Antibody Fv variants against a DUF1501 domain-containing protein

The site on this DUF1501 domain-containing protein from Actinomycetota poses a mixed chemical problem. A binder must cover the aromatic side chains of a glycine-rich loop, supply hydrogen-bond partners to exposed backbone, and accommodate the charged residues nearby. All structures and effects on binding described here are model predictions, with no assay behind them.

Target sequence: MELRFTNELIEWRGPAPFYFIQTPADITEEIKVIAAAKTYGWGVLHTNVTINTTQWKTALIPKDGAYLVPIKNAIRLPQKLELGQRVDVRLSFDL

Starting Fv: VH: QVQLVQSGAEVKKPGASVKVSCKAFGYTFTDYVIHWVRQAPGQGLEWVGWIAPEYGLTNYAQKFQGRVTMTRDTSISTAYMELSRLRSDDTAVYYCARGPTSEDNIIIWGQGTMVTVSS VL: DIQMTQSPSSVSASVGDRVTIACRASESIRSNLNWYQQRPGKAPQLLIYAASNLQSGVPSRFSGSGSGTDFTLTINSLQPEDFATYYCQQTTGDPSTFGGGTKLEIK

Predicted structure:
């Protein structure tokens, strides 16, 4: 199952800066259905993320009624992703 | 073996703070979210909040916002919950729980930490 | 936060009885509802997830139904080990919230 969306790269400043892309409302609702079945709705849902030609596995973080897709520096910097940039994201879910 | 081991029971006076630890064994600490749930004697379960250990990202129930702080030390695979300005109705057993993942649906609970707040 | 109302707060029943427990959400949670069993002094254990899916290793005498705001846990042919407290949990909102619990006691 694959979900596609575009949203901006954002920064969250807890104890250190971290970078995320937030899922829009329609994508969030589809992810909640998967999470209910796979993680009892409150656990960590893993997904394969594709941005441009780069694919990696990450955990979706539920926050503020949406999900955050973590974008680590090992992904962000080689692709020159900047804060506020709109990024095309594909999420694919395994069993 | 996968387990969560919590710090021992605490007795506190109103107005004090308590910090409960939850040490993880047998798995990669940063791959799972740690939830905190409490239960007052003879009462039901009450969700306090969670921490995502890799990022230190937290979310707290509104009731505890401003009084609870969740932290972690990834070098020793330990999560912490600190509750401040304690009052008698904070008396409860506090549990940490490793939530499931899409790849590992086993929920692990700590043994619980009794926190008693009395004059 | 989404509020969960459980009823009844307690029920007395005999081994072999059929018991139903209700849970109502303050707003629609679709099917994002779990049921837990808790024995005294123990952590809760998951019985049902996504309203009606039986967790692995849970006896088939347990079943869940409902969607939207109204949900039911049913225990057919009660066994001695079923005397415990049962909680529902919604997973639509952040934070997740629990119902007040239903204590199932031996008659």
């Amino acid at each position: 199952m694959e979900l596609r969306f575009t949203n901006e790269l954002i920064e969250w400043r807890g104890p250190a800066p971290f970078y995320f892309i937030q899922t829009p409302a329609d994508i969030t609702e589809e992810i909640k259905v998967i999470a209910a079945a796979k993680t009892y709705g409150w656990g960590v849902l893993h997904t394969n993320v594709t941005i441009n030609t780069t694919q990696w596995k990450t955990a979706l973080i539920p926050k503020d009624g949406a999900y955050l897709v973590p974008i680590k520096n090992a992904i962000r910097l080689p692709q020159k992703l900047e804060l506020g940039q709109r990024v095309d994201v594909r999420l694919s879910f395994d069993l | 073996q996968v387990q969560l081991v919590q710090s021992g029971a605490e007795v506190k006076k109103p107005g004090a703070s308590v910090k409960v630890s939850c040490k993880a064994f047998g798995y990669t600490f940063t791959d799972y979210v740690i939830h905190w749930v409490r239960q007052a004697p003879g009462q039901g379960l009450e969700w306090v909040g969670w921490i995502a250990p890799e990022y230190g990202l937290t979310n707290y129930a509104q009731k505890f916002q401003g009084r609870v702080t969740m932290t972690r030390d990834t070098s020793i695979s330990t999560a912490y919950m600190e509750l401040s300005r304690l009052r008698s109705d904070d008396t409860a057993v506090y549990y940490c729980a490793r939530g499931p993942t899409s790849e590992d649906n086993i929920i692990i609970w700590g043994q619980g930490t009794m926190v008693t707040v009395s004059s | 936060d989404i509020q969960m109302t459980q009823s009844p707060s307690s029920v007395s029943a005999s081994v072999g009885d059929r018991v139903t427990i209700a849970c109502r959400a303050s707003e629609s949670i679709r099917s994002n509802l779990n049921w837990y069993q808790q024995r005294p002094g123990k952590a809760p254990q998951l019985l049902i997830y996504a309203a009606s899916n039986l967790q692995s290793g849970v006896p088939s005498r347990f079943s869940g139904s409902g969607s939207g705001t109204d949900f039911t846990l049913t225990i057919n042919s009660l066994q001695p080990e079923d005397f415990a407290t049962y909680y529902c949990q919604q997973t639509t909102g952040d934070p997740s919230t629990f119902g007040g619990g239903t204590k199932l006691e031996i008659k």

Numbering is sequential along each chain. Binder residues are marked heavy or light, and unmarked residues belong to the target. At the start, heavy CDR3 runs along T39 to H46, both chains meet Y40 and W42, and heavy CDR2 covers a hydrophobic patch that includes W12, F18, F20 and I61. Each candidate is made from and compared with the incumbent, the best design so far.

Heavy G99P with heavy P100L is predicted to weaken binding greatly. In the incumbent, heavy G99 only grazes W42, whereas heavy P100 nestles against T39, Y40, W42 and G43 and shares a backbone hydrogen bond with V44. The candidate cannot be placed reliably on the target. Shifting the proline may reshape the loop, but the two effects cannot be separated.

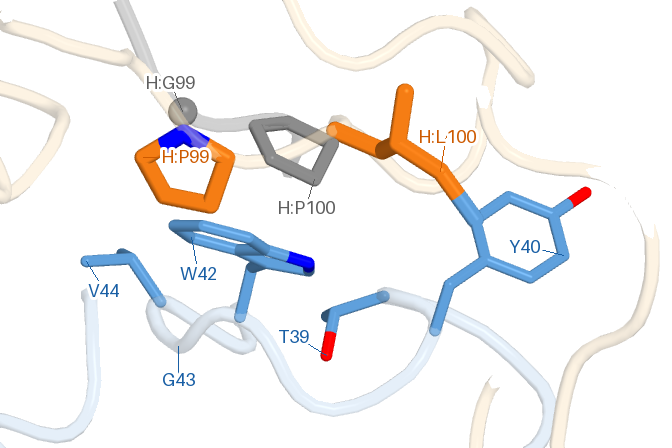
Heavy G99P and P100L, old side chains gray and new ones orange, with target T39, Y40, W42, G43 and V44 in blue. In every panel, a dashed line is a polar contact in that particular model; the text counts only contacts that most of the models share.

With heavy P100D and heavy S102G, predicted affinity falls steeply. The original serine lies against L45 and hydrogen-bonds to V44 and H46. No dependable structure emerges, though a charge in place of the proline ring and a flexible glycine could each disturb this close fit.

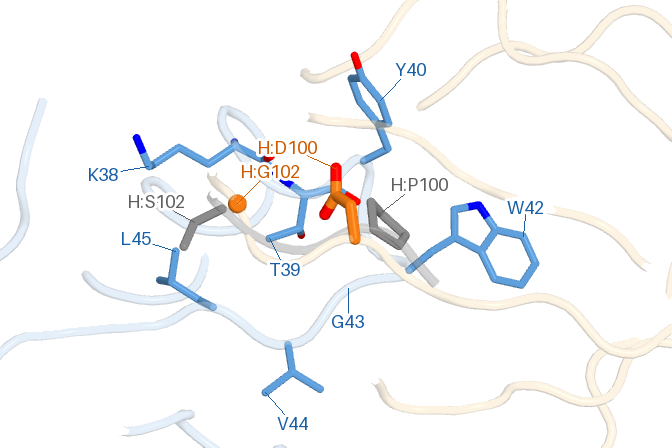
Heavy P100D and S102G beside target Y40, W42, V44 and L45.

Heavy E103Q is predicted to be tolerated, without displacing the incumbent. Glutamine still rests against H46 but gives up the salt bridge to K57. That ion pair may be worth little, or new contacts from heavy N59 to P62 and K63 may offset its loss.

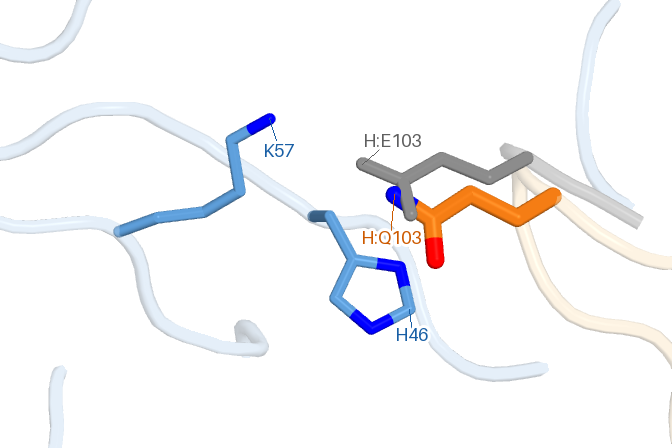
Heavy E103Q with target H46 and K57.

Heavy S102F is predicted to be severely damaging. The bound structure is uncertain, but a phenyl ring cannot make the hydrogen bonds of a hydroxyl and probably crowds the space beside L45 and H46.

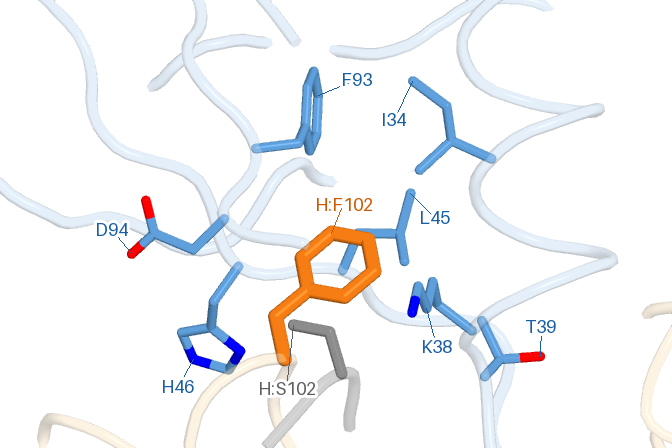
Heavy S102F among target K38, T39, L45 and H46.

Heavy Y32W makes the Fv far less likely to bind, by the model. The tyrosine only brushes V44 and the mutant has no reliable placement, so the contacts do not explain the loss.

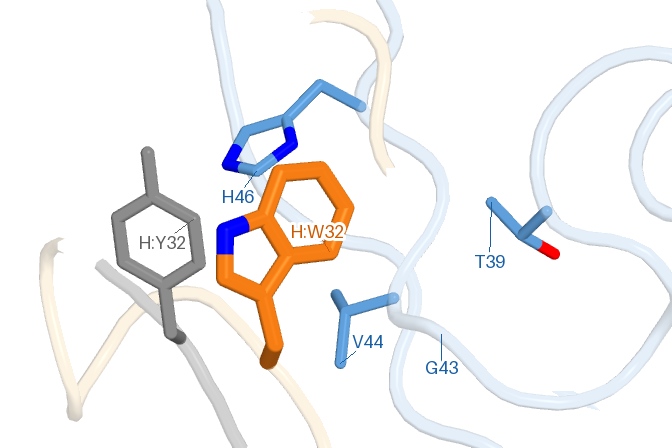
Heavy Y32W near target T39, G43, V44 and H46.

For heavy L57E with light Y49N, predicted affinity is much lower. The leucine covers W12 and I61, and the tyrosine lies against A37 and Y40. Both mutations remove nonpolar surface, a plausible cost, although the resulting complex is too uncertain to interpret.

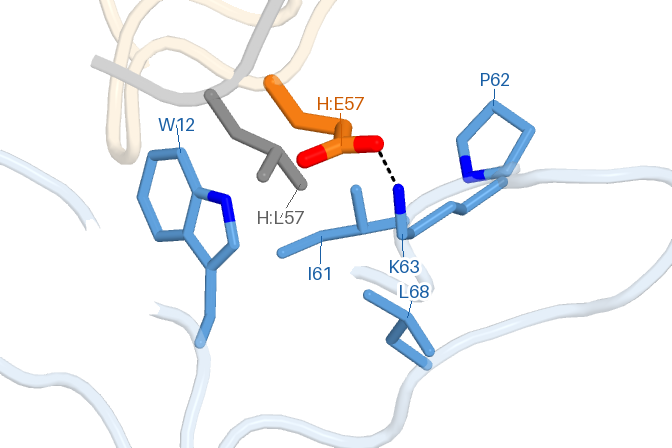
Heavy L57E with target W12, I61, P62 and K63.

Light T91Y leaves predicted affinity about level, and the starting design remains the incumbent. Tyrosine keeps the contact with G41 and reaches A36 and Y40. Meanwhile light Y49 leaves A37 and heavy N105 loses its side-chain hydrogen bond to Y40, so gains and losses may cancel.

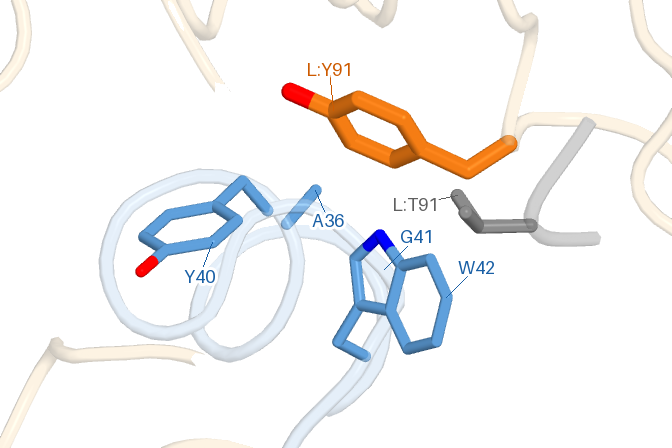
Light T91Y beside target A36, Y40, G41 and W42.

Heavy V33L is predicted to strengthen binding greatly, and this candidate becomes the incumbent. Valine at this CDR1 position touches V44, while the longer leucine touches both V44 and P62. It probably fills a hydrophobic gap between them without burying a polar group.

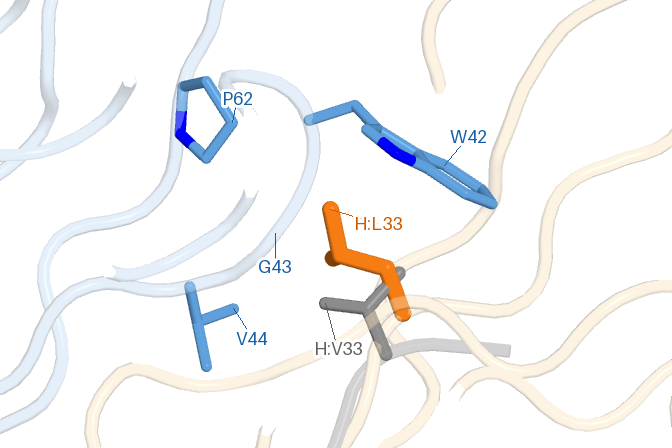
Heavy V33L with target W42, G43, V44 and P62.

With light T92Y, predicted affinity rises, and the mutation is carried forward. This CDR3 position keeps its backbone hydrogen bond to K32, while the new side chain lies along E29 and K32 and hydrogen-bonds to E29. Light R30 also reaches the E29 backbone. Tyrosine seems suited to this helix, whose charged residues offer both aliphatic stems and polar tips.

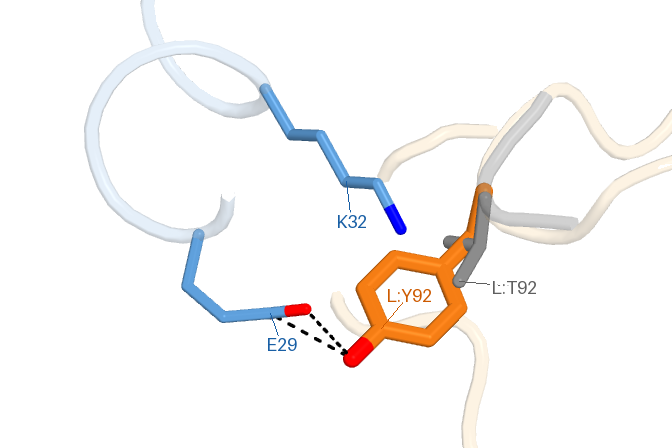
Light T92Y beside target E29 and K32.

Heavy T58W with heavy S102I is predicted to be highly damaging. Tryptophan preserves the backbone hydrogen bond to K63. Isoleucine sits against K38 and L45, as the incumbent's serine does, but loses the hydrogen bonds to V44 and H46. That loss is the likelier cause, although neither mutation is tested alone.

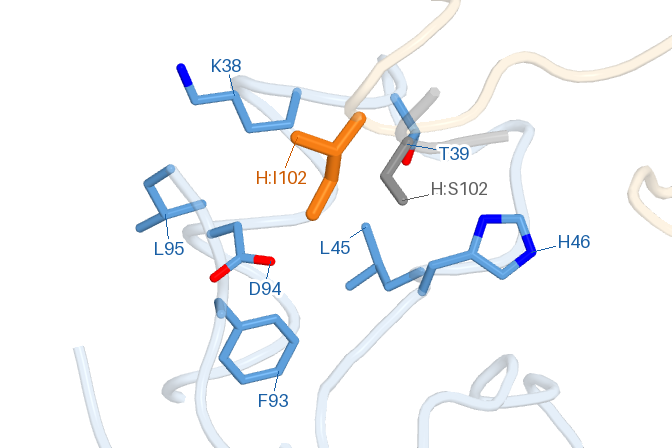
Heavy S102I among target K38, T39, L45 and H46.

Heavy G56E with light S96Y is predicted to be advantageous, and both enter the incumbent. Where glycine hardly reaches W12, the glutamate residue hydrogen-bonds to it through its own backbone and leans on P15. The tyrosine meets W42, whereas serine had no steady partner. Either mutation could supply the gain, as could accompanying contacts from heavy L57 to I61 and K63.

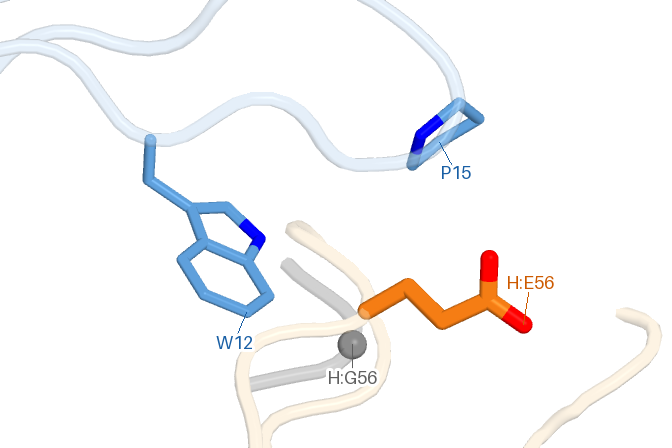
Heavy G56E with target W12 and P15.

Heavy E56R is predicted to be tolerated, with no clear gain, so glutamate stays. Arginine trades the W12 and P15 contacts for a hydrogen bond to the G14 backbone. The similar result with opposite charges suggests that this position does not depend on a negative charge.

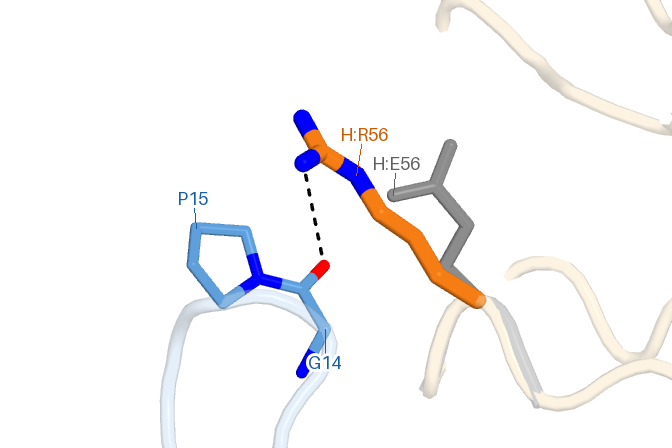
Heavy E56R beside target G14 and P15.

Predicted affinity falls with heavy N105R. Arginine stays against Y40 and adds hydrogen bonds to the backbone of A37 and K38, but the side-chain hydrogen bond from asparagine to Y40 disappears. Heavy W47 and heavy W109 also lose touch with W42, and the new bonds apparently fail to compensate.

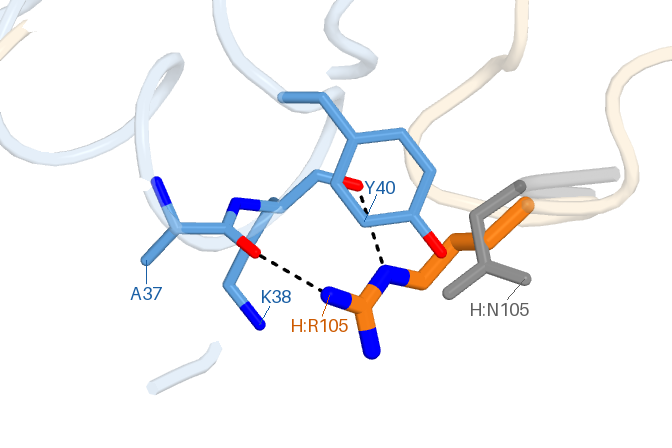
Heavy N105R with target A37, K38 and Y40.

Heavy L57R with heavy S102T is much less likely to bind, by the model. Arginine retains W12 but gives up the leucine's contacts with I61 and K63. Threonine keeps the bonds to the V44 and H46 backbone, yet loses K38, L45 and the hydrogen bond to the H46 side chain. Either mutation may contribute, and even an added methyl group may fit poorly here.

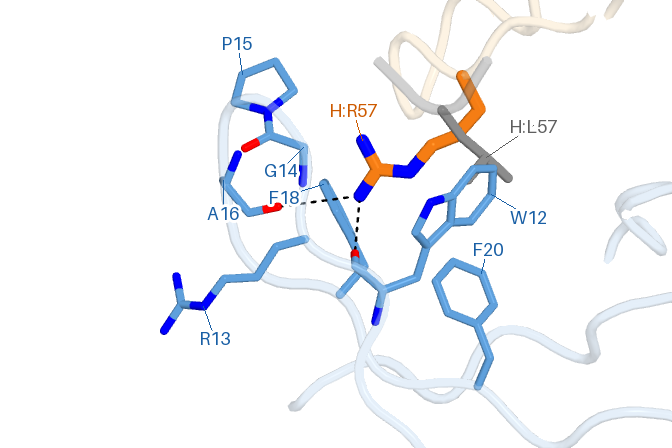
Heavy L57R near target W12, P15, F18 and F20.

Light Q89M is predicted to weaken binding. Both side chains touch W42, so the direct contact does not explain the result. Shifts elsewhere may matter, as heavy W47 parts from W42 and heavy P100 from G43.

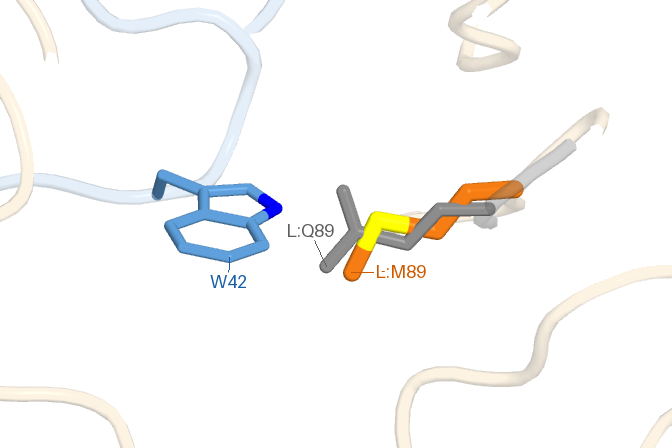
Light Q89M with target W42.

With heavy N105L, predicted affinity is lower. Leucine rests against T39 and Y40 but makes none of the asparagine's hydrogen bonds to Y40, and heavy W47 again leaves W42. Taken with the arginine variant, this suggests a preference for a compact polar side chain.

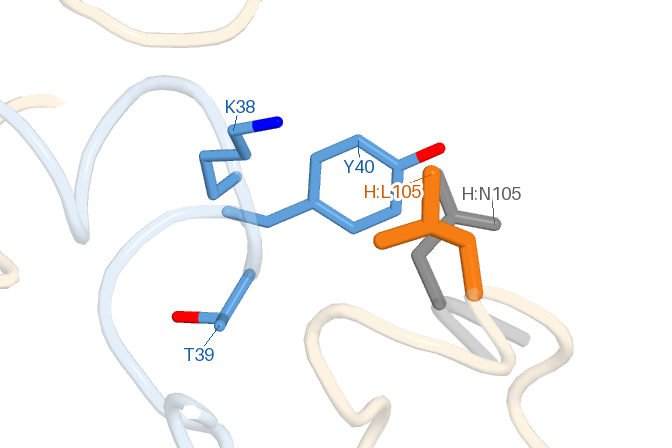
Heavy N105L beside target K38, T39 and Y40.

Heavy E56G with heavy P100D is predicted to weaken binding sharply. Glycine forfeits the W12 hydrogen bond and the P15 contact. Aspartate keeps the V44 pairing and adds hydrogen bonds to the Y40 and G43 backbone, but loses the proline's packing against W42 and G43. Burying a carboxylate is probably costly, which fits both candidates containing it, though neither isolates it.

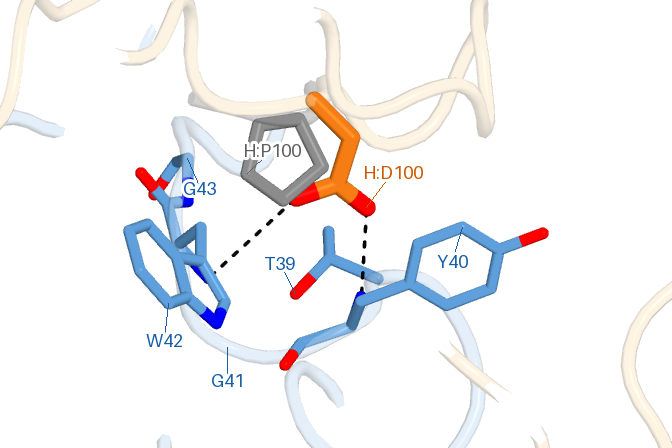
Heavy P100D among target T39, Y40, G41, W42 and G43.

The best design overall carries heavy V33L, heavy G56E, light T92Y and light S96Y, and its predicted affinity is far higher than that of the start.

Final Fv: VH: QVQLVQSGAEVKKPGASVKVSCKAFGYTFTDYLIHWVRQAPGQGLEWVGWIAPEYELTNYAQKFQGRVTMTRDTSISTAYMELSRLRSDDTAVYYCARGPTSEDNIIIWGQGTMVTVSS VL: DIQMTQSPSSVSASVGDRVTIACRASESIRSNLNWYQQRPGKAPQLLIYAASNLQSGVPSRFSGSGSGTDFTLTINSLQPEDFATYYCQQTYGDPYTFGGGTKLEIK

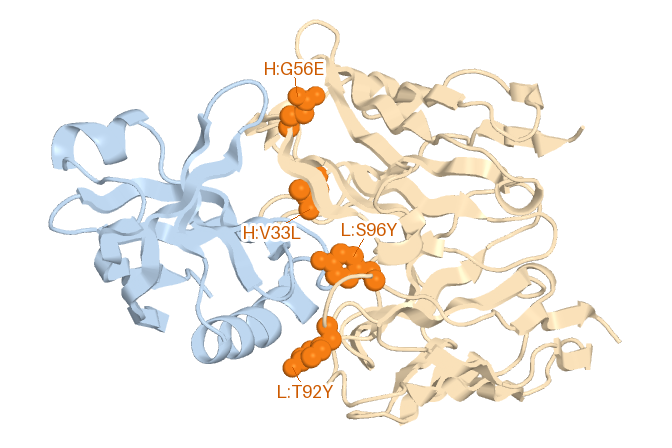
The final complex, with the target pale blue, the binder pale orange and side chains that differ from the start as orange spheres.

The predictions favor a binder that encloses Y40 and W42 with both chains and pairs heavy CDR3 with the backbone at V44 and H46. In this core they favor proline at heavy 100, serine at heavy 102, asparagine at heavy 105 and glutamine at light 89. Around it they favor leucine at heavy 33 to span V44 and P62, tyrosine at light 92 against E29 and K32, and, on the evidence of paired mutations only, leucine at heavy 57 and tyrosine at light 96. Heavy 56 accepts glutamate or arginine, heavy 103 glutamate or glutamine, and light 91 threonine or tyrosine. The predictions argue against extra bulk at heavy 102 or heavy 32 and, less directly, against charge at heavy 100 or heavy 57, where nonpolar side chains meet the target's aromatic rings.